Reading the interface of a minibinder against a peptidase A2 domain

The surface that this binder covers on its target, a peptidase A2 domain-containing protein, is a largely hydrophobic stretch of strands, bordered by loops, a helix and several charged side chains. The 65-residue minibinder lays two helices across it. All structures and binding effects here are model predictions, and experiments might show otherwise.

Target sequence: MGFTYVEITVYNPADLTSWRKIELLVDSGALFTAIPRGLLEELGLTPVARRRLKVFGGDIIERDIGGAVVEHEGKRAVVPIIFGDAEDIPVLGATALESLGYQLDPVTKELKPIELLMLMIQENRG

Starting binder sequence: SFKEALHIYKVVLPDSLARLKELERTGMFKSGDKAEDLRDEIDVLEEMREELRKGLIVMEYLENQ

Each round mutates the current lead, meaning the best design so far, and is compared with it. Mutations are always in the binder, and the target's residues are marked as such.

Q: Round 1 combines Leu13→Pro, Asp33→Leu, Lys34→Gln and Leu38→Gln. In helix 1, Leu13 rests on target Val78. In helix 2, Asp33 forms a salt bridge with target Lys54, while Lys34 and Leu38 graze target Leu31. Do these mutations bring about stronger binding than the starting design's?

A: No, predicted binding weakens greatly, and no reliable bound structure emerges. Proline may disrupt the helix and leucine cannot keep the salt bridge, but the effects cannot be separated.

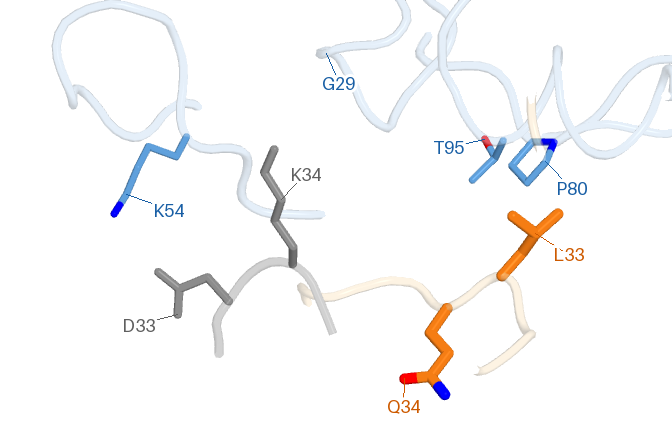
Asp33→Leu and Lys34→Gln are overlaid on the earlier pose, with old side chains gray, new ones orange, and target residues, including Gly29 and Lys54, blue. Only one of the repeated predictions is pictured each time, with dashes for its possible hydrogen bonds; the text goes by what most predictions agree on, which may be fewer bonds.

Q: Round 2 makes Arg19→Ile, Leu20→Ile, Leu38→Ala and Glu41→Leu. Arg19 and Leu20 lie against the target helix around Glu98, Leu38 skims target Thr95, and Glu41 hydrogen-bonds to that threonine. True or false: this variant would outperform the current lead.

A: False, it is predicted to underperform. Its placement is uncertain, so lost polar contacts are only a possible cause.

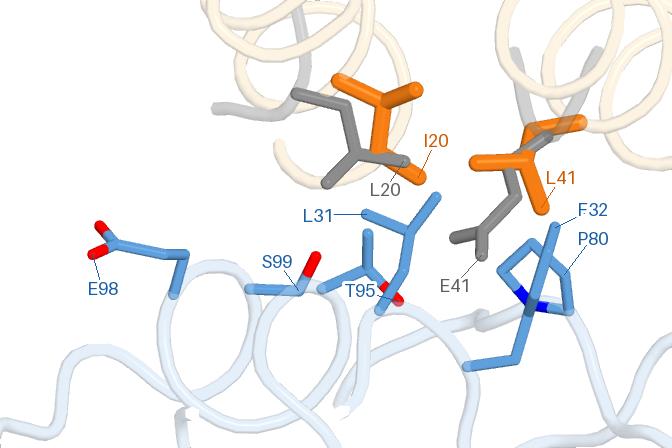
Glu41→Leu and Leu20→Ile are shown with target Phe32, Pro80, Thr95 and Glu98.

Q: Round 3 makes Met48→Phe in helix 2, where the methionine touches target Pro13 and Gly67. Does this improve binding?

A: Yes, by a large predicted margin, and the variant becomes the current lead. Phe48 keeps both contacts and also reaches target Val78. Glycine has no side chain, so the broad ring probably fills the space above it better. Nearby, binder Glu47 gains contact with target Val48, while binder Asp40 loses its salt bridge to target Arg51.

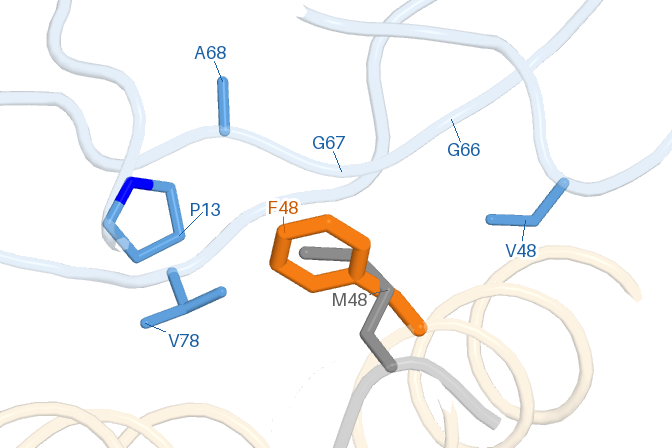
Met48→Phe is shown with target Pro13, Gly67 and Val78.

Q: In helix 1, binder Leu23 leans on target Glu98. With Leu23→Met in round 4, is binding tightened or loosened?

A: Seemingly neither, in the prediction. Methionine adds a contact with target Ala94, apparently worth too little to displace the current lead.

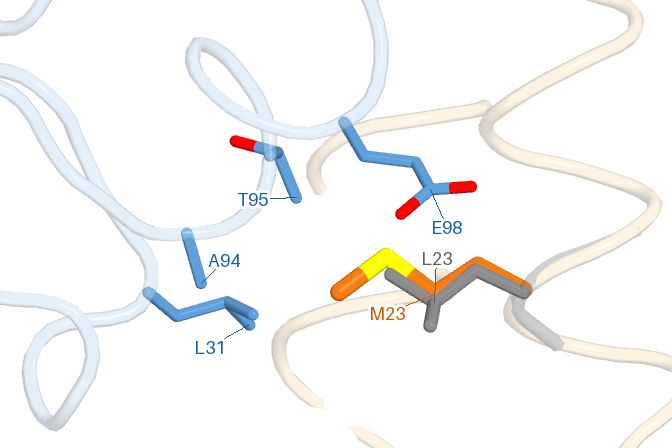
Leu23→Met appears beside target Ala94 and Glu98.

Q: Round 5 combines Ile8→Val, Arg19→Asp, Glu47→Tyr and Phe48→Ser. Ile8 touches target Pro13, Leu16 and Val69, Arg19 meets target Glu98, Glu47 pairs with target Arg51, and Phe48 covers target Gly67. Would these mutations likely compromise the binder's hold?

A: Yes, the predicted hold suffers badly, and no trustworthy complex results. Shrinking two hydrophobic side chains and putting an acid near target Glu98 could both contribute.

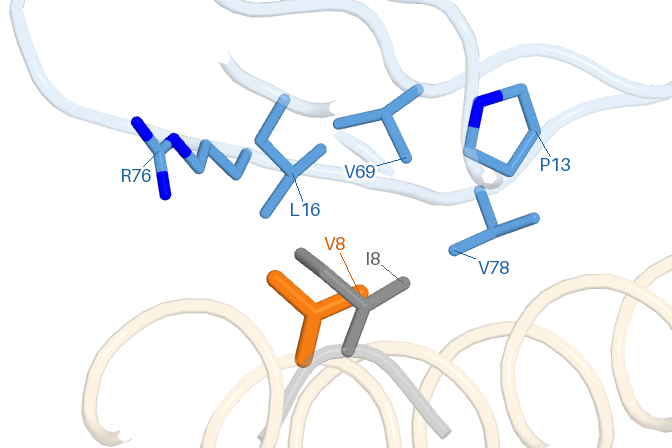
Ile8→Val is drawn with target Pro13, Leu16 and Val69.

Q: Round 6 makes Asp43→Glu in helix 2, where the aspartate only brushes target Arg51. Does this reduce affinity?

A: No, predicted affinity seems steady. The longer acid still hardly reaches the arginine, which may be why little changes.

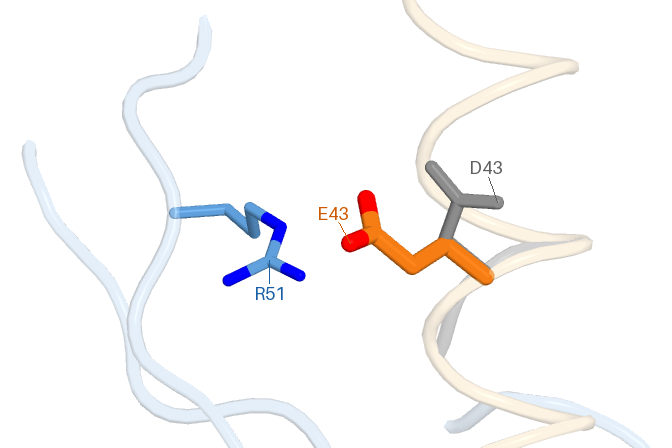
Asp43→Glu is shown with target Arg51.

Q: In helix 2, binder Glu47 touches target Val48 and forms a salt bridge with target Arg51. Does Glu47→Ala, in round 7, bring about stronger binding than the current lead's?

A: No, computed binding roughly matches it. Alanine keeps the valine contact and gives up the salt bridge, suggesting that this charge pair contributes little overall.

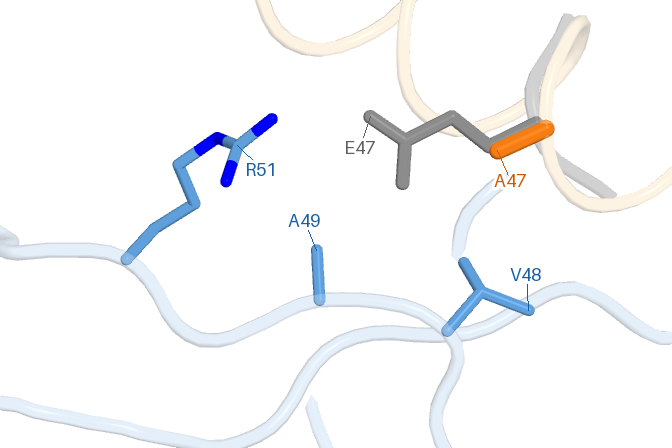
Glu47→Ala appears with target Val48 and Arg51.

Q: Round 8 makes Glu47→Gln, replacing the same partner of target Val48 and Arg51 with a neutral amide. True or false: this variant would outperform the current lead.

A: False, the two are predicted to be about level. Again the valine contact survives without the salt bridge, so the charge seems dispensable. The current lead retains Glu47.

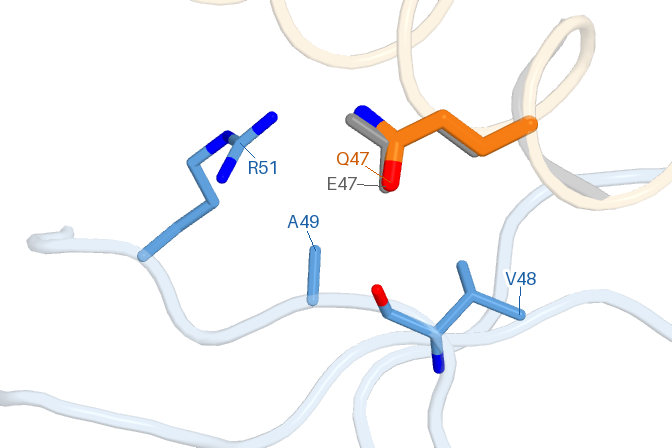
Glu47→Gln is drawn with target Val48, Ala49 and Arg51.

Q: Round 9 makes Leu20→Glu in helix 1, where the leucine sits against target Thr95. Does this improve binding?

A: No, it makes predicted binding worse. Glutamate still touches the threonine, but partly burying a charge, with target Glu98 nearby, is probably costly.

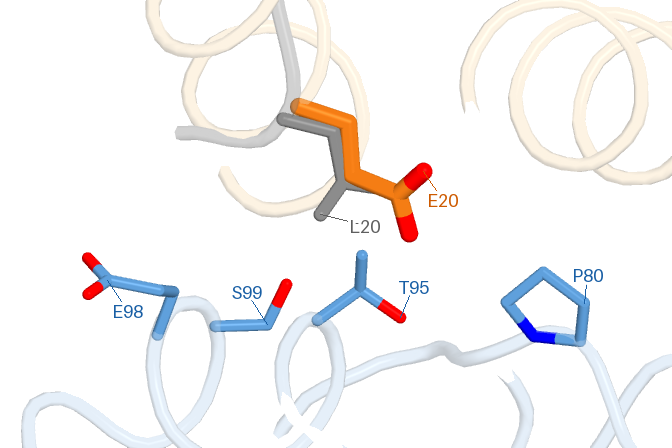
Leu20→Glu is shown with target Thr95 and Glu98.

Q: In helix 2, binder Glu41 nestles among target Leu31, Phe32, Pro80 and Thr95, hydrogen-bonding to the threonine and to the phenylalanine's backbone. With Glu41→Ile in round 10, is binding tightened or loosened?

A: Loosened, by the look of the prediction. Isoleucine keeps those neighbours but makes neither hydrogen bond, and binder Asp37 and Val44 lose contact with target Leu31 and Pro80, respectively. A branched, nonpolar side chain may fit this partly polar site awkwardly.

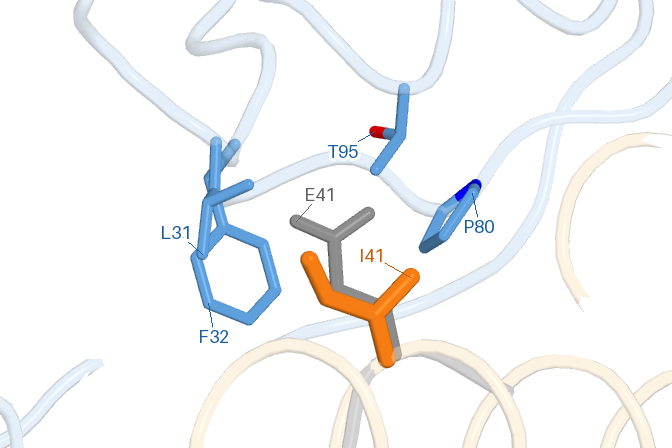
Glu41→Ile appears among target Leu31, Phe32, Pro80 and Thr95.

Q: Round 11 makes Phe29→Asp in the loop between the binder's helices, where the ring lies on target Leu31. Would this likely compromise the binder's hold?

A: Yes, severely, according to the prediction, which finds no dependable binding position. The likely cause is the loss of a hydrophobic contact that a small, charged side chain cannot replace.

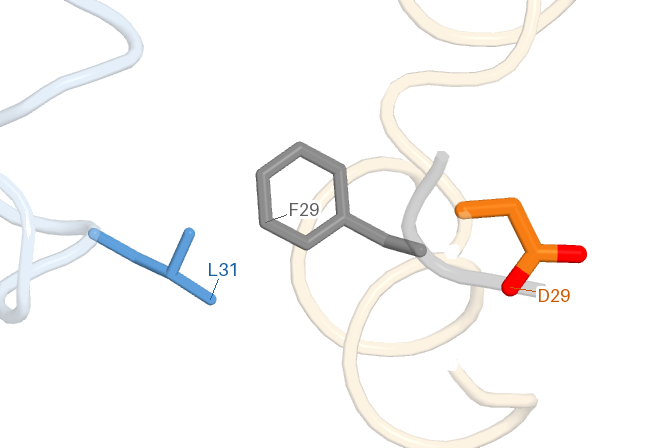
Phe29→Asp is shown with target Leu31.

Q: Round 12 makes Ala5→Glu early in helix 1, where the alanine scarcely reaches target Pro13. Does this reduce affinity?

A: No, modelled affinity seems steady. Glutamate meets target Ala14, Asp15 and Leu16 and hydrogen-bonds to that leucine's backbone. Repulsion from the aspartate, and binder Glu4 losing contact with the leucine, may cancel the gain.

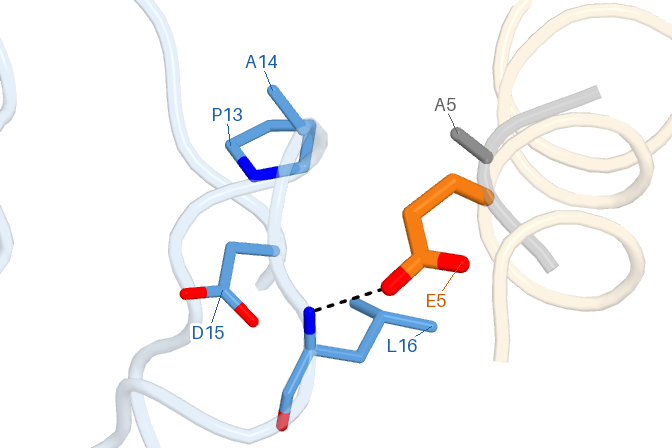
Ala5→Glu is drawn with target Pro13, Ala14, Asp15 and Leu16.

Q: In helix 2, binder Asp40 now makes only glancing contact with target Arg51. Does Asp40→Ile, in round 13, bring about stronger binding than the current lead's?

A: Yes, stronger binding is predicted, and Ile40 joins Phe48 in the current lead. Isoleucine settles against target Phe32 and Arg51, probably burying nonpolar surface that aspartate leaves open. Elsewhere, binder Arg19 gains a hydrogen bond to the backbone of target Glu98, while binder Glu41 loses its bond to that of target Phe32.

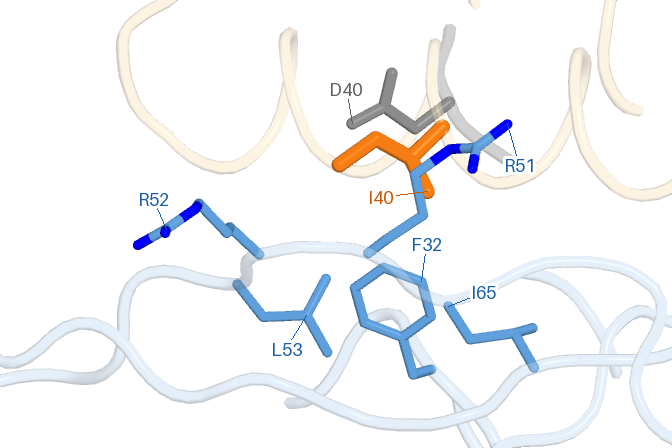
Asp40→Ile appears with target Phe32, Arg51 and Leu53.

Q: Round 14 makes Glu51→Lys in helix 2, where the glutamate lightly touches target Val48. True or false: this variant would outperform the current lead.

A: False, the two are expected to tie. Lysine hydrogen-bonds to target Thr46, including its backbone, but these bonds may merely replace ones made with water.

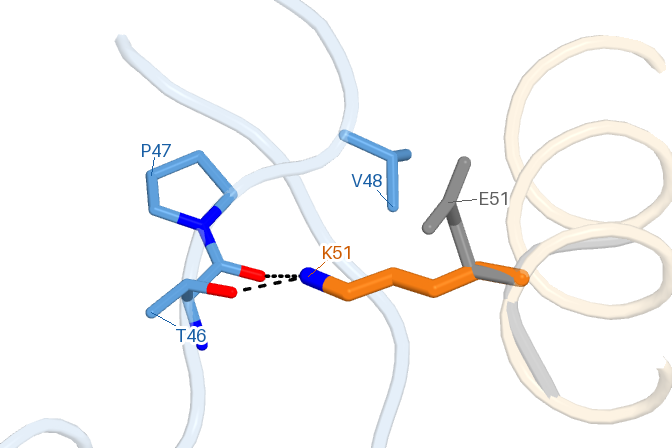
Glu51→Lys is shown with target Thr46 and Val48.

Q: Round 15 combines Leu13→Val, Lys34→Phe, Ile40→Tyr and Glu41→Tyr. Leu13 touches target Val78, Lys34 hydrogen-bonds to the backbone of target Gly29, and Ile40 and Glu41 both meet target Phe32. Does this set improve binding?

A: No, it makes predicted binding far worse, leaving no convincing bound arrangement. Three new aromatic rings may overcrowd the interface, though no single mutation can be blamed.

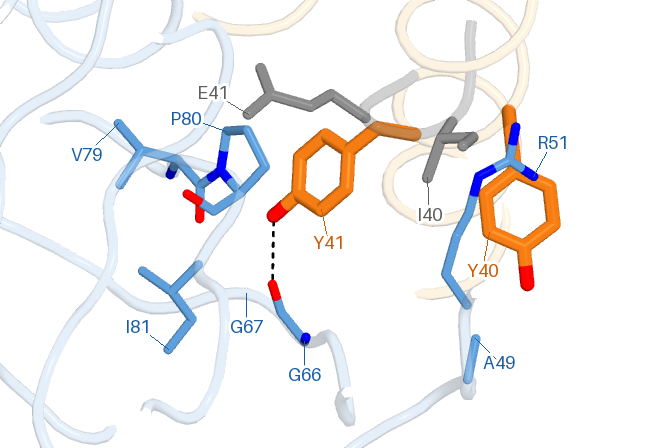
Glu41→Tyr and Ile40→Tyr are drawn with target Arg51, Gly66 and Pro80.

Q: Round 16 makes Asp33→His, Glu41→Phe, Leu45→Phe and Glu47→Asp, all in helix 2. Asp33 touches target Lys54, Glu41 bonds to target Thr95, Leu45 covers target Val78 to Pro80, and Glu47 pairs with target Arg51. Is binding tightened or loosened?

A: Greatly loosened, by the look of the model. Phe41 reaches target Ile65 and Ile82 but leaves the threonine, Phe45 keeps the leucine's neighbours, and Asp47 loses the salt bridge. Binder Ile40 and Val44 also lose contacts, so the added bulk may be shifting the helix.

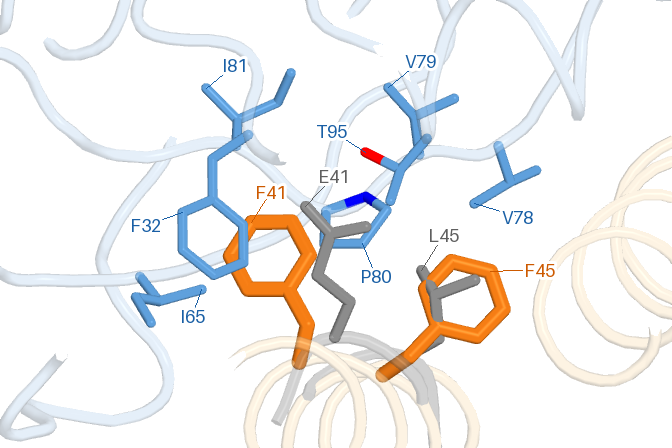
Glu41→Phe and Leu45→Phe appear with target Phe32, Ile65, Val78 and Pro80.

Q: Round 17 combines Asp37→Asn, Glu41→Ala, Glu47→Leu and Phe48→Leu along helix 2. Asp37 touches target Phe32, Glu41 bonds to target Thr95, Glu47 pairs with target Arg51, and Phe48 spans target Pro13, Val48, Gly67 and Val78. Would these mutations likely compromise the binder's hold?

A: Unlikely; the hold is predicted to tighten, and all four pass into the current lead. Asn37 adds contact with target Leu53 and a hydrogen bond to the backbone of target Lys54. Ala41 fits against target Phe32 and Pro80, Leu47 touches target Val48, and Leu48 retains only target Gly67. The small alanine may let the helix settle while asparagine secures it, but the credit belongs to the whole set.

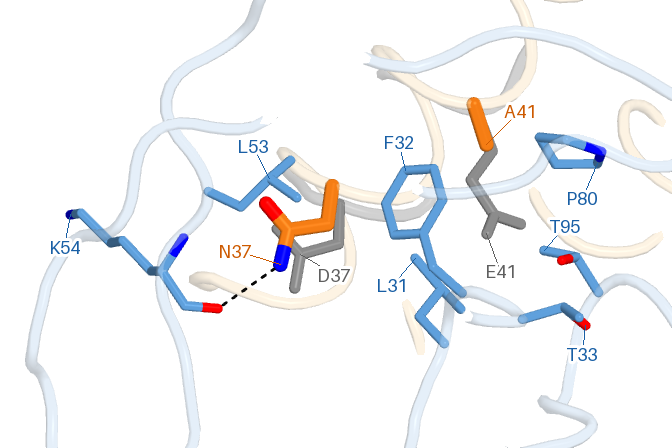
Glu41→Ala and Asp37→Asn are shown with target Phe32, Leu53, Lys54 and Pro80.

Q: Round 18 makes Leu20→Ile, Asn37→Val, Leu48→Asp and Met59→Ile. Leu20 touches target Thr95 and Glu98, Asn37 bonds to the backbone of target Lys54, Leu48 covers target Gly67, and Met59, late in helix 2, grazes target Ala14. Do these mutations reduce affinity?

A: Yes, predicted affinity seems to fall sharply. Val37 cannot make the hydrogen bond, Ile20 trades target Glu98 for target Pro80, and Asp48 brings a charge against target Gly67. The lost bond and the charge are plausible causes, though neither is tested alone.

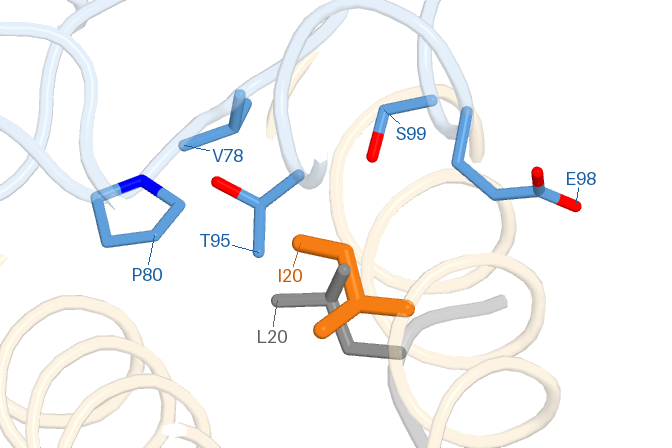
Leu20→Ile is drawn with target Pro80, Thr95 and Glu98.

The best design overall is that of round 17, predicted to bind far better than the start. It differs from the start by Asp37→Asn, Asp40→Ile, Glu41→Ala, Glu47→Leu and Met48→Leu.

Final binder sequence: SFKEALHIYKVVLPDSLARLKELERTGMFKSGDKAENLRIAIDVLELLREELRKGLIVMEYLENQ

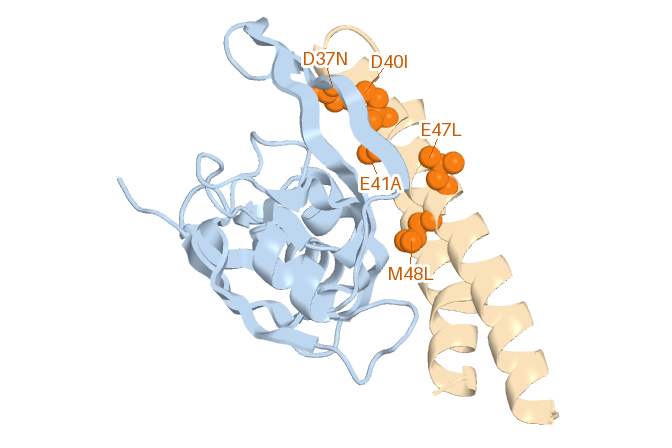
The final complex shows the target in pale blue and the binder in pale orange, with side chains that differ from the start as orange spheres.

For this target, the predictions favor a hydrophobic face with a few well-placed polar groups. In the modelled interface, binder Ile8, Val12, Leu13, Val44 and Leu45 cover the target strands, and binder Ser16 hydrogen-bonds to the backbone of target Val78. Single mutations support nonpolar side chains at three further binder positions: Leu20 against target Thr95, Phe29 against target Leu31, and Ile40 against target Phe32. Position 48, over target Gly67, also seems to want a hydrophobic residue: phenylalanine beats methionine, and leucine serves in the best combination.

That combination also has Asn37 bonding to the target backbone and a small alanine at position 41, where isoleucine does worse than glutamate and leucine or aromatic rings appear only in losing sets. The predictions disfavor acids at binder positions 20 and 29 and, less certainly, small polar residues at 48 and proline within helix 1. They show little reward for the salt bridge at position 47 or for extra contacts at positions 5, 23 and 51.